# Antibody mutations against a bacterial DUF433 domain-containing protein

Target sequence: MSENSSIISISTEIMGGTPVFLGTRVPIQTLFDYLEAGESIDDFLDGFPTVSREQIIALLEEAKKNCSAGLL

Starting antibody Fv, numbered sequentially along each chain: VH: EVQLQQSGAEIVRSGASVKLSCAASGFDIRVRPMHWVKQRPEQGLEWIGWILAGSRDTAYAPKFQGKATMTADTSSNTAYLQLSRLTSEDTAVYFCNGRITDHYGRTESYWGQGTTLTVSS VL: DVLMTQTPLSLPVSLGDQASISCRSSQSVVSADGDNWVEWYLQKPGQSPKLLIYKASNRRSGVPDRFSGSGSGTDFTLKISRVEAEDLGVYYCFQLLHEPLTFGGGTKLEIK

The predicted pose of the binder on its target:
């Protein structure tokens, strides 16, 4: 993710510099914890409704892009 | 089946502390927030905060900052609410609450049975 | 803090009547996804609250269809089309978008 991303914020004033979804105090890791536990995106959004589905999809698209980097 | 089983009623003297528990089954407190809610006699519901046991992240309502401390034990899937410097204003029923939303966006909300705390002088 | 103003405080009805309970938030409770993060709970004496409606208008599984929720933004309504004795108790609206999460003051539904 670039520093201009509308998805992620890193600030020492927020969660000690933990990456969070932009405009929230919700760590990126929390989404991955849900997914790794087999829980739904809808379950995550119910717990953390300040995050948007658009932000989640954008994060996943960026991760997909990084997995494909340098192959095409 | 989700069950939230809370600890039994407490009578505690003013100035002391108490620790209430909420043991969950069918609800994984490591990834889902556990909420705590206070209800004074014949009064409404007040949100205290939530704890996410896996990350140890918390949020508190400002009114409860310094009064309440939420902790959890992931190995027993149990959340705790500690209340300090008890006064008569702390006499209330305390509920734990958890939520599950499925892949179709359908939400269930699960509540413990409540723990009655009575603060004596 | 988001204030949830709930009216009326007490709502006496006869069985079979329609009941309507209003909840107004001091700020919008609509998320970026367009969801209205308001819930309605019923609490009977000596019991824990029970969820009736989530996201302003969705009935929880098992809730009778005589309960309906509506509204958006800041103004929300719970309606009961035909009040039954089992519907008596205190109704709370609840917003869960903005921390601290906040309940309305409650509406006691009682038989007159």
């Amino acid at each position: 993710m670039s520093e201009n991303s509308s998805i992620i914020s890193i600030s020492t004033e927020i969660m000690g510099g933990t990456p969070v979804f932009l405009g929230t105090r919700v760590p990126i890791q929390t989404l991955f914890d849900y997914l790794e536990a087999g829980e739904s995106i809808d379950d995550f959004l119910d717990g953390f409704p300040t995050v948007s589905r658009e932000q989640i999809i954008a994060l996943l698209e960026e991760a997909k892009k990084n997995c494909s980097a340098g192959l095409l | 089946e989700v069950q939230l089983q809370q600890s039994g009623a407490e009578i505690v003297r003013s100035g002391a502390s108490v620790k209430l528990s909420c043991a969950a089954s069918g609800f994984d407190i490591r990834v889902r927030p556990m909420h705590w809610v206070k209800q004074r006699p014949e009064q409404g519901l007040e949100w205290i905060g939530w704890i996410l046991a896996g990350s140890r992240d918390t949020a508190y309502a400002p009114k409860f900052q310094g009064k309440a401390t939420m902790t959890a034990d992931t190995s027993s899937n149990t959340a705790y609410l500690q209340l300090s410097r008890l006064t008569s204003e702390d006499t209330a029923v305390y509920f734990c609450n958890g939520r599950i939303t499925d892949h179709y966006g359908r939400t269930e909300s699960y509540w413990g049975q409540g723990t009655t705390l009575t603060v004596s002088s | 803090d988001v204030l949830m103003t709930q009216t009326p405080l007490s709502l006496p009805v006869s069985l079979g009547d329609q009941a309507s309970i209003s909840c107004r938030s001091s700020q919008s409770v609509v998320s970026a996804d367009g969801d209205n993060w308001v819930e309605w709970y019923l609490q009977k004496p000596g019991q824990s609250p029970k969820l009736l409606i989530y996201k302003a208008s969705n009935r929880r599984s098992g809730v009778p269809d005589r309960f309906s929720g509506s509204g958006s933004g800041t103004d929300f309504t719970l309606k009961i089309s035909r009040v039954e004795a089992e519907d008596l108790g205190v109704y709370y609206c609840f917003q869960l978008l903005h921390e601290p999460l906040t309940f309305g003051g409650g509406t006691k539904l009682e038989i007159k």

All structures and binding outcomes here are computed rather than measured.

## Step 1: heavy-chain R99K / light-chain D33E

Q: Heavy-chain R99 (CDR-H3) forms a salt bridge with target D46. Light-chain D33 (CDR-L1) packs against target S52 and R53, hydrogen-bonding to the latter's backbone. What follows from R99K/D33E?

A: Predicted affinity falls sharply, and the starting design remains the incumbent. No reliable pose emerges. Both charges are preserved, so side-chain geometry probably matters at one or both sites.

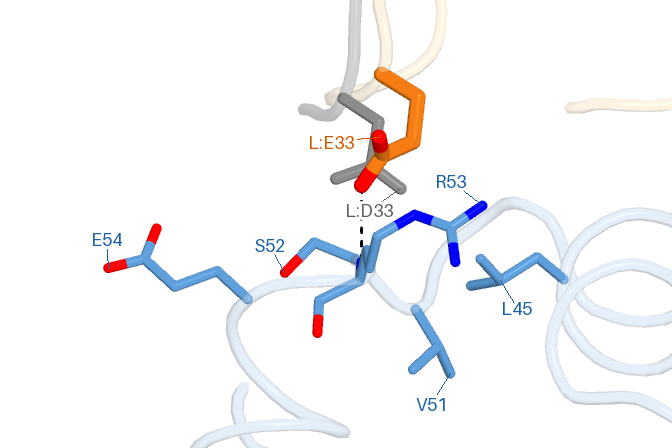
Light-chain D33E near target S52 and R53, with the old side chain gray, the new one orange and target residues blue. These views use one predicted model apiece and draw its polar contacts as dashes; the text goes by what most predictions agree on, which may be fewer bonds.

## Step 2: heavy-chain P33I

Q: P33 (CDR-H1) rests against target F48. How does isoleucine compare?

A: Predicted binding is improved, and P33I enters the incumbent. I33 touches target G47 as well as F48, suggesting a better hydrophobic fit. Heavy-chain L52 gains packing on target Y34 and F48, while packing on target E39 passes from heavy-chain R32 to V31.

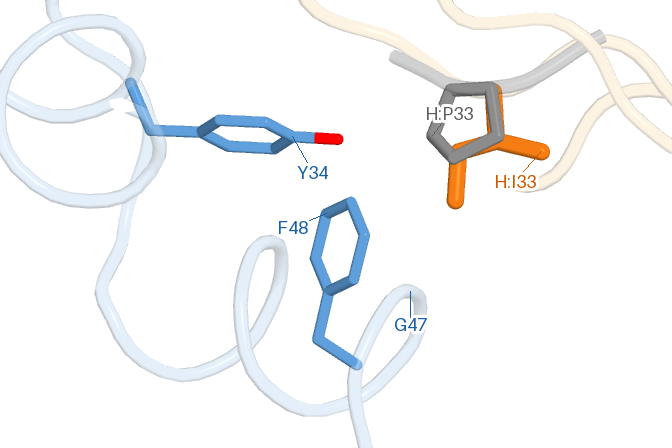
Heavy-chain P33I beside target Y34, G47 and F48.

## Step 3: heavy-chain R99Y/H103L

Q: In CDR-H3, R99 pairs with target D46, and H103 grazes target S40 and D42. What do tyrosine and leucine do here?

A: The pair is strongly disfavored by the calculation and yields no dependable pose. Losing the salt bridge is a plausible cause, though H103L may contribute.

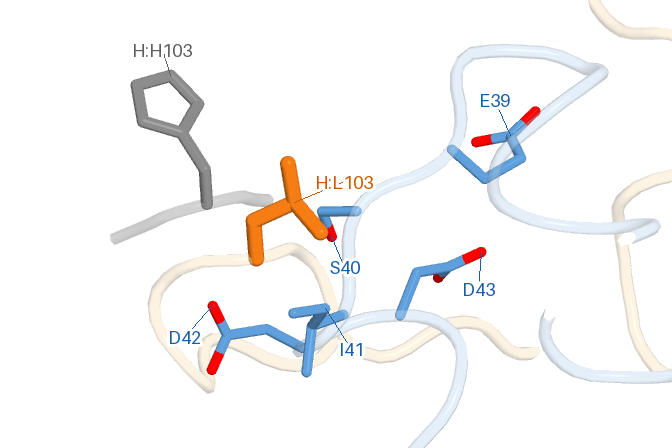
Heavy-chain H103L, overlaid on the earlier design's pose, near target S40 and D42.

## Step 4: heavy-chain R99N / light-chain W37H

Q: Heavy-chain R99 bridges to target D46, while light-chain W37 (CDR-L1) lies against target L45, D46 and P49. How does R99N/W37H fare?

A: Predicted affinity falls. N99 only brushes target D43, and H37 retains just P49. New packing by heavy-chain V31 and T101 apparently cannot offset the lost charge pair and smaller ring.

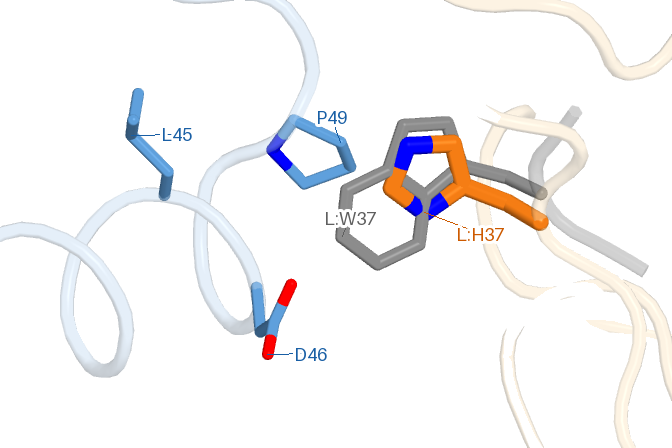
Light-chain W37H with target L45, D46 and P49.

## Step 5: light-chain A32L/D33Y

Q: In CDR-L1, A32 skims target S52, and D33 holds S52 and the R53 backbone. What happens with leucine and tyrosine?

A: The result is a large predicted loss, without a credible pose. Added bulk or removal of the aspartate's hydrogen bond could be responsible.

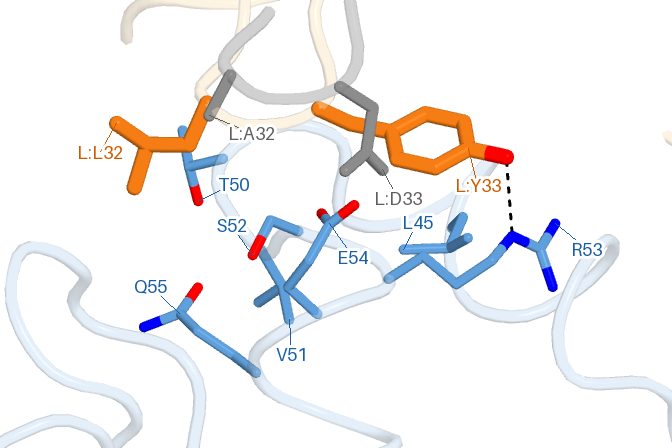
Light-chain A32L/D33Y near target S52 and R53.

## Step 6: light-chain L97G

Q: L97 (CDR-L3) packs against target P49. What is the effect of glycine?

A: Predicted binding is greatly reduced, and the complex cannot be placed confidently. Glycine removes a nonpolar contact and may also loosen the loop.

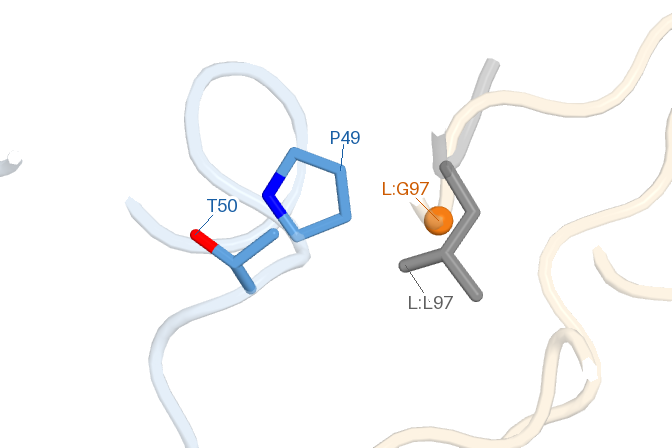
Light-chain L97G beside target P49 and T50.

## Step 7: heavy-chain R32N

Q: R32 (CDR-H1) forms salt bridges with target E39 and D43. How does asparagine perform?

A: Predicted affinity drops steeply, with no reliable pose. A short, neutral amide presumably cannot satisfy the two carboxylates.

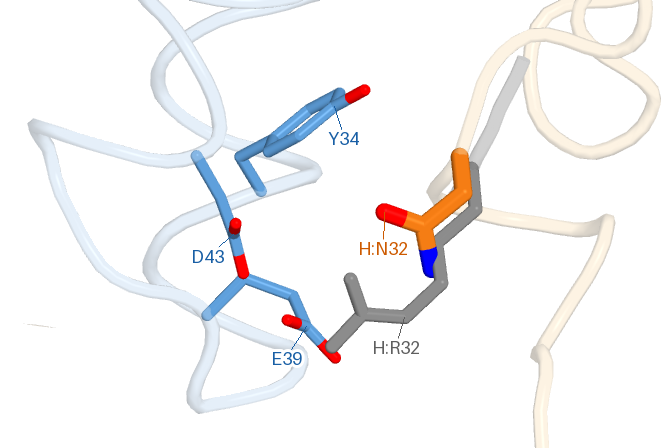
Heavy-chain R32N with target Y34, E39 and D43.

## Step 8: heavy-chain V31Y / light-chain L96K

Q: Heavy-chain V31 (CDR-H1) touches target A37 and E39 and makes a backbone hydrogen bond with Y34. Light-chain L96 (CDR-L3) grazes target P49. What does V31Y/L96K bring?

A: The pair is favored by the calculation and joins the incumbent. K96 forms a salt bridge and a hydrogen bond to the backbone at target D46. Y31 keeps only A37, heavy-chain L52 loses its packing, and heavy-chain T101 loses its hydrogen bond to D46. The new charge pair may outweigh these losses, but neither mutation is tested alone.

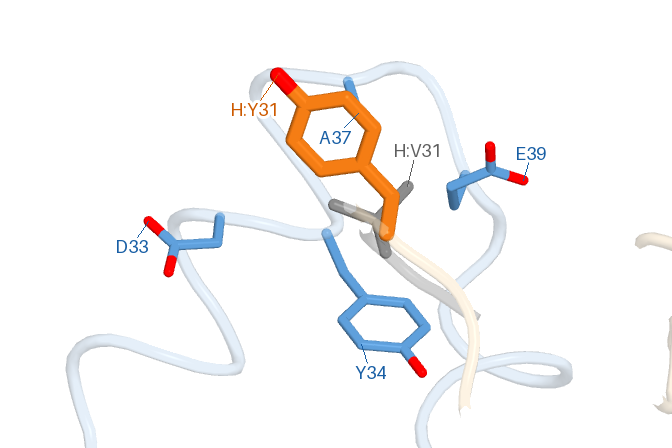
Heavy-chain V31Y near target Y34, A37 and E39.

## Step 9: light-chain D33M/K96R

Q: D33 contacts target S52 and R53, and K96 engages both the side chain and backbone of target D46. How do methionine and arginine compare?

A: Predicted binding is much reduced, and no trustworthy pose is found. Methionine cannot reproduce the aspartate's hydrogen bond, and arginine may fit differently despite its charge.

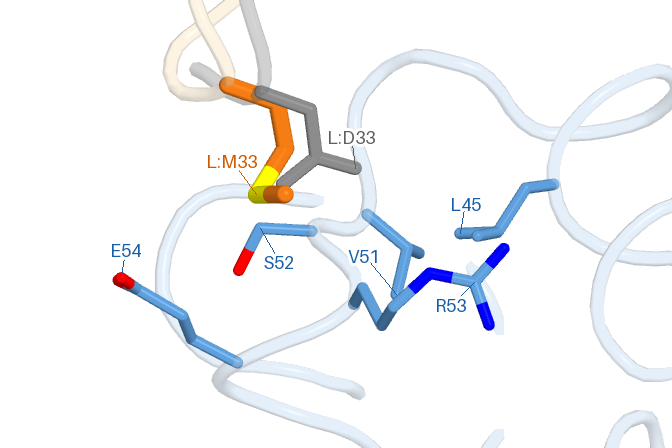
Light-chain D33M near target S52 and R53.

## Step 10: heavy-chain W50N

Q: W50 (CDR-H2) packs against target F48. What follows from asparagine?

A: This is a predicted loss. N50 makes no consistent target contact, suggesting that F48 benefits from a large aromatic partner.

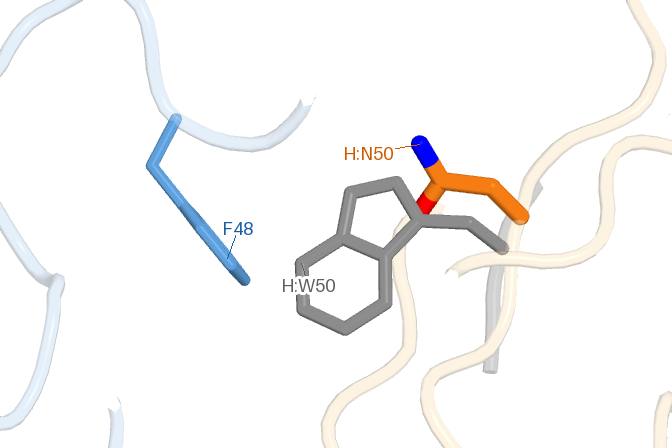
Heavy-chain W50N beside target F48.

## Step 11: heavy-chain T101R / light-chain W37R

Q: Heavy-chain T101 (CDR-H3) makes backbone hydrogen bonds with target S40 and D43 and packs on D42 and D43. Light-chain W37 covers target L45, D46 and P49. What do two arginines do?

A: The calculation strongly disfavors them and gives no convincing pose. Even near acidic residues, added positive charge may not compensate for disturbed packing.

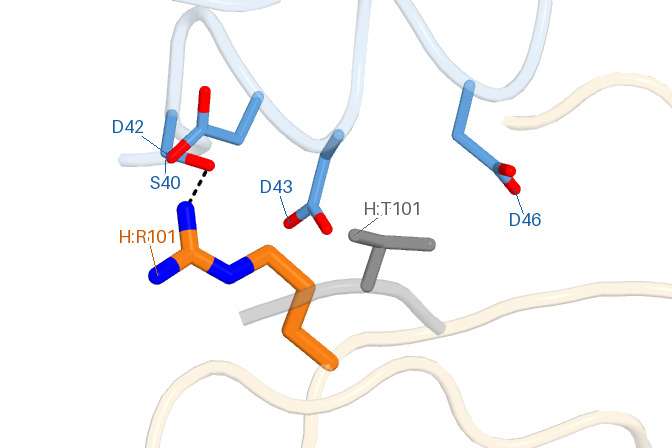
Heavy-chain T101R with target S40, D42, D43 and D46.

## Step 12: heavy-chain G105R / light-chain K96Y

Q: Heavy-chain G105 (CDR-H3) lightly touches target D42, and light-chain K96 pairs with target D46. How does G105R/K96Y fare?

A: Predicted affinity falls markedly, and the pose is unresolved. Tyrosine cannot make the salt bridge, and arginine may crowd the glycine's site.

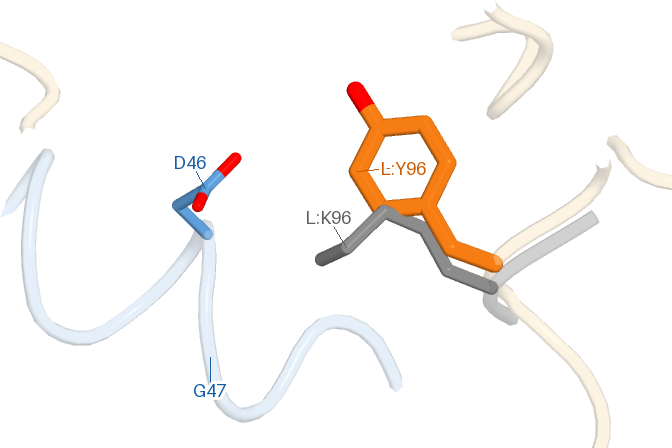
Light-chain K96Y beside target D46 and G47.

## Step 13: light-chain S31H

Q: S31 (CDR-L1) makes slight contact with target P49. What does histidine change?

A: It brings a large predicted loss. H31 hydrogen-bonds to the backbone of target P49 and V51 and packs on P49 and S52, while light-chain W37 loses target L45. These contacts do not readily explain so large a drop.

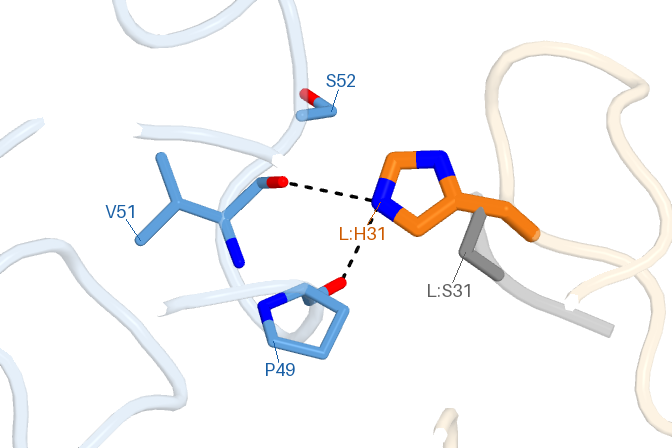
Light-chain S31H with target P49, V51 and S52.

## Step 14: heavy-chain Y31T/R32K

Q: Y31 packs on target A37, and R32 bridges to target E39 and D43. What happens with threonine and lysine?

A: Predicted affinity rises, and both mutations enter the incumbent. T31 retains A37 and adds packing and a hydrogen bond with E39. K32 keeps both salt bridges and packs against both partners, while heavy-chain H103 gains packing on target S40. Together they seem to fit this acidic patch more closely.

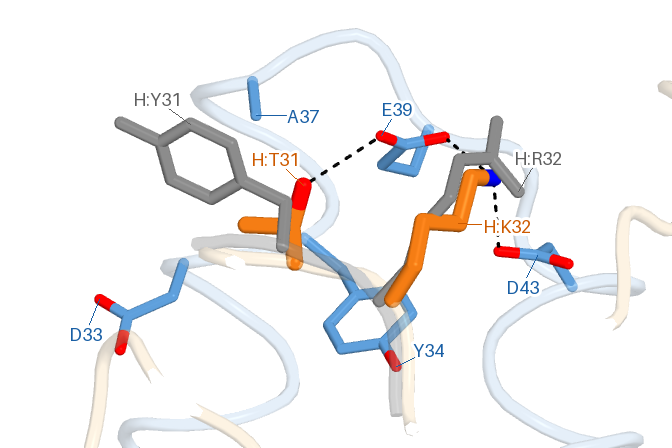
Heavy-chain Y31T/R32K near target A37, E39 and D43.

## Step 15: heavy-chain T31Y / light-chain K96T

Q: Heavy-chain T31 touches target A37 and hydrogen-bonds to E39, while light-chain K96 pairs with target D46. What is the effect of T31Y/K96T?

A: Predicted binding is sharply reduced. Y31 keeps A37 and makes a backbone hydrogen bond with target Y34, but loses E39, as does heavy-chain K32's packing. T96 merely brushes target P49. Weaker engagement of both acidic sites is the likely reason.

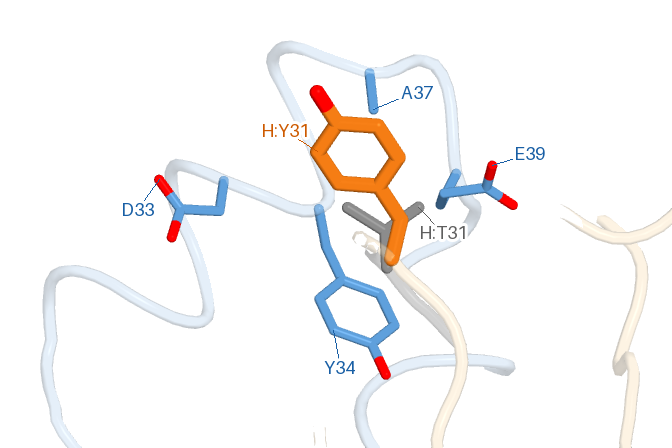
Heavy-chain T31Y near target Y34, A37 and E39.

## Step 16: heavy-chain T31Y/G105F

Q: T31 contacts target A37 and E39, and G105 skims target D42. How do two aromatic rings perform?

A: They produce a large predicted loss. Y31 touches A37 and E39 without the hydrogen bond, heavy-chain K32 loses its E39 packing, and F105 lies against D42. Rings may be poor partners for these carboxylates, although Y31 was tolerated in an earlier incumbent.

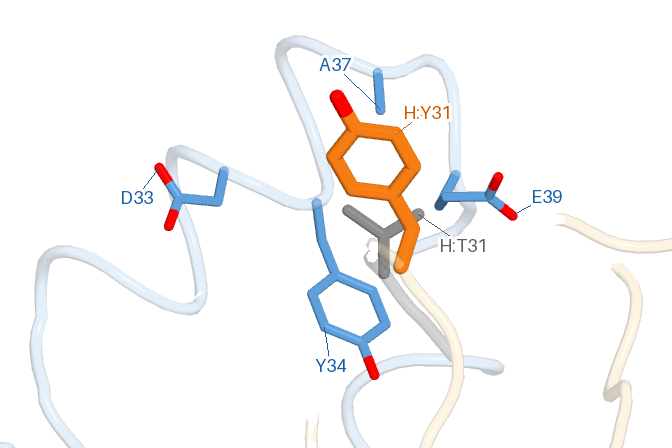
Heavy-chain T31Y with target D33, Y34, A37 and E39.

## Step 17: heavy-chain I33Y / light-chain S31I

Q: Heavy-chain I33 packs on target G47 and F48, and light-chain S31 grazes target P49. What follows from I33Y/S31I?

A: The pair is heavily disfavored by the calculation, with no dependable pose. Either larger side chain could crowd this part of the target.

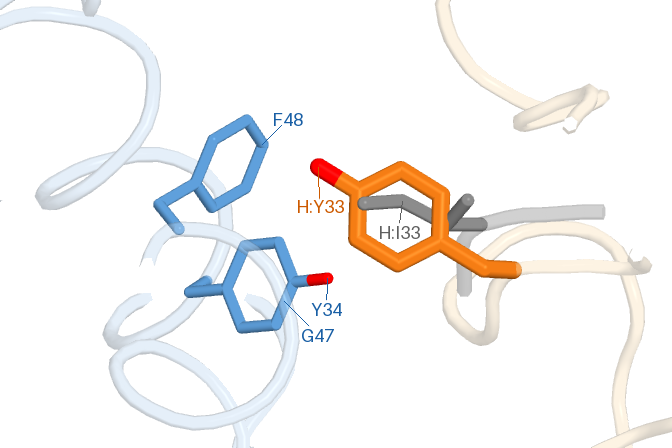
Heavy-chain I33Y beside target Y34, G47 and F48.

## What this target wants from a binder

The best design is the incumbent from step 14, carrying heavy-chain V31T/R32K/P33I and light-chain L96K. Its predicted binding is greatly improved over the start, and its modelled interface is moderately confident.

Final sequence: VH: EVQLQQSGAEIVRSGASVKLSCAASGFDIRTKIMHWVKQRPEQGLEWIGWILAGSRDTAYAPKFQGKATMTADTSSNTAYLQLSRLTSEDTAVYFCNGRITDHYGRTESYWGQGTTLTVSS VL: DVLMTQTPLSLPVSLGDQASISCRSSQSVVSADGDNWVEWYLQKPGQSPKLLIYKASNRRSGVPDRFSGSGSGTDFTLKISRVEAEDLGVYYCFQKLHEPLTFGGGTKLEIK

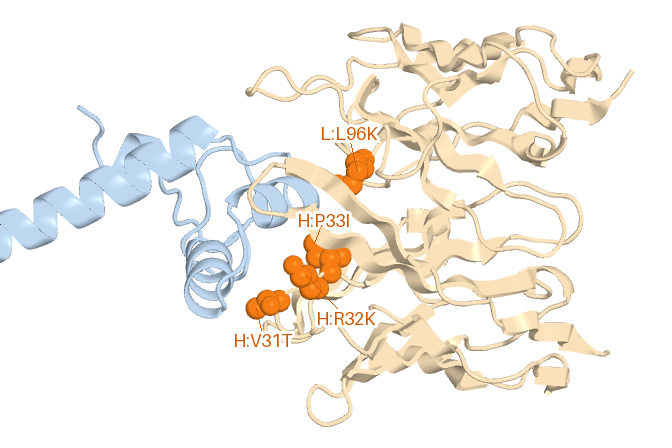
The final complex, with the target pale blue, the binder pale orange and side chains that differ from the start as orange spheres.

The predictions favor well-placed positive charges against the target's acidic residues: heavy-chain K32 at E39 and D43, and heavy-chain R99 and light-chain K96 at D46. Small polar residues complete the fit, with heavy-chain T31 at target E39, heavy-chain T101 along target S40, D42 and D43, and light-chain D33 at the target R53 backbone.

They also favor hydrophobic cover: heavy-chain I33 and W50 on target F48, and light-chain W37 and L97 on target P49.

The changes to avoid are neutralizing those positive charges, shrinking the hydrophobic side chains, and adding bulk at light-chain 31–33 or heavy-chain 105. Even charge-preserving swaps need checking. Because many mutations come in pairs, the clearest single-position evidence concerns heavy-chain 32, 33 and 50 and light-chain 31 and 97.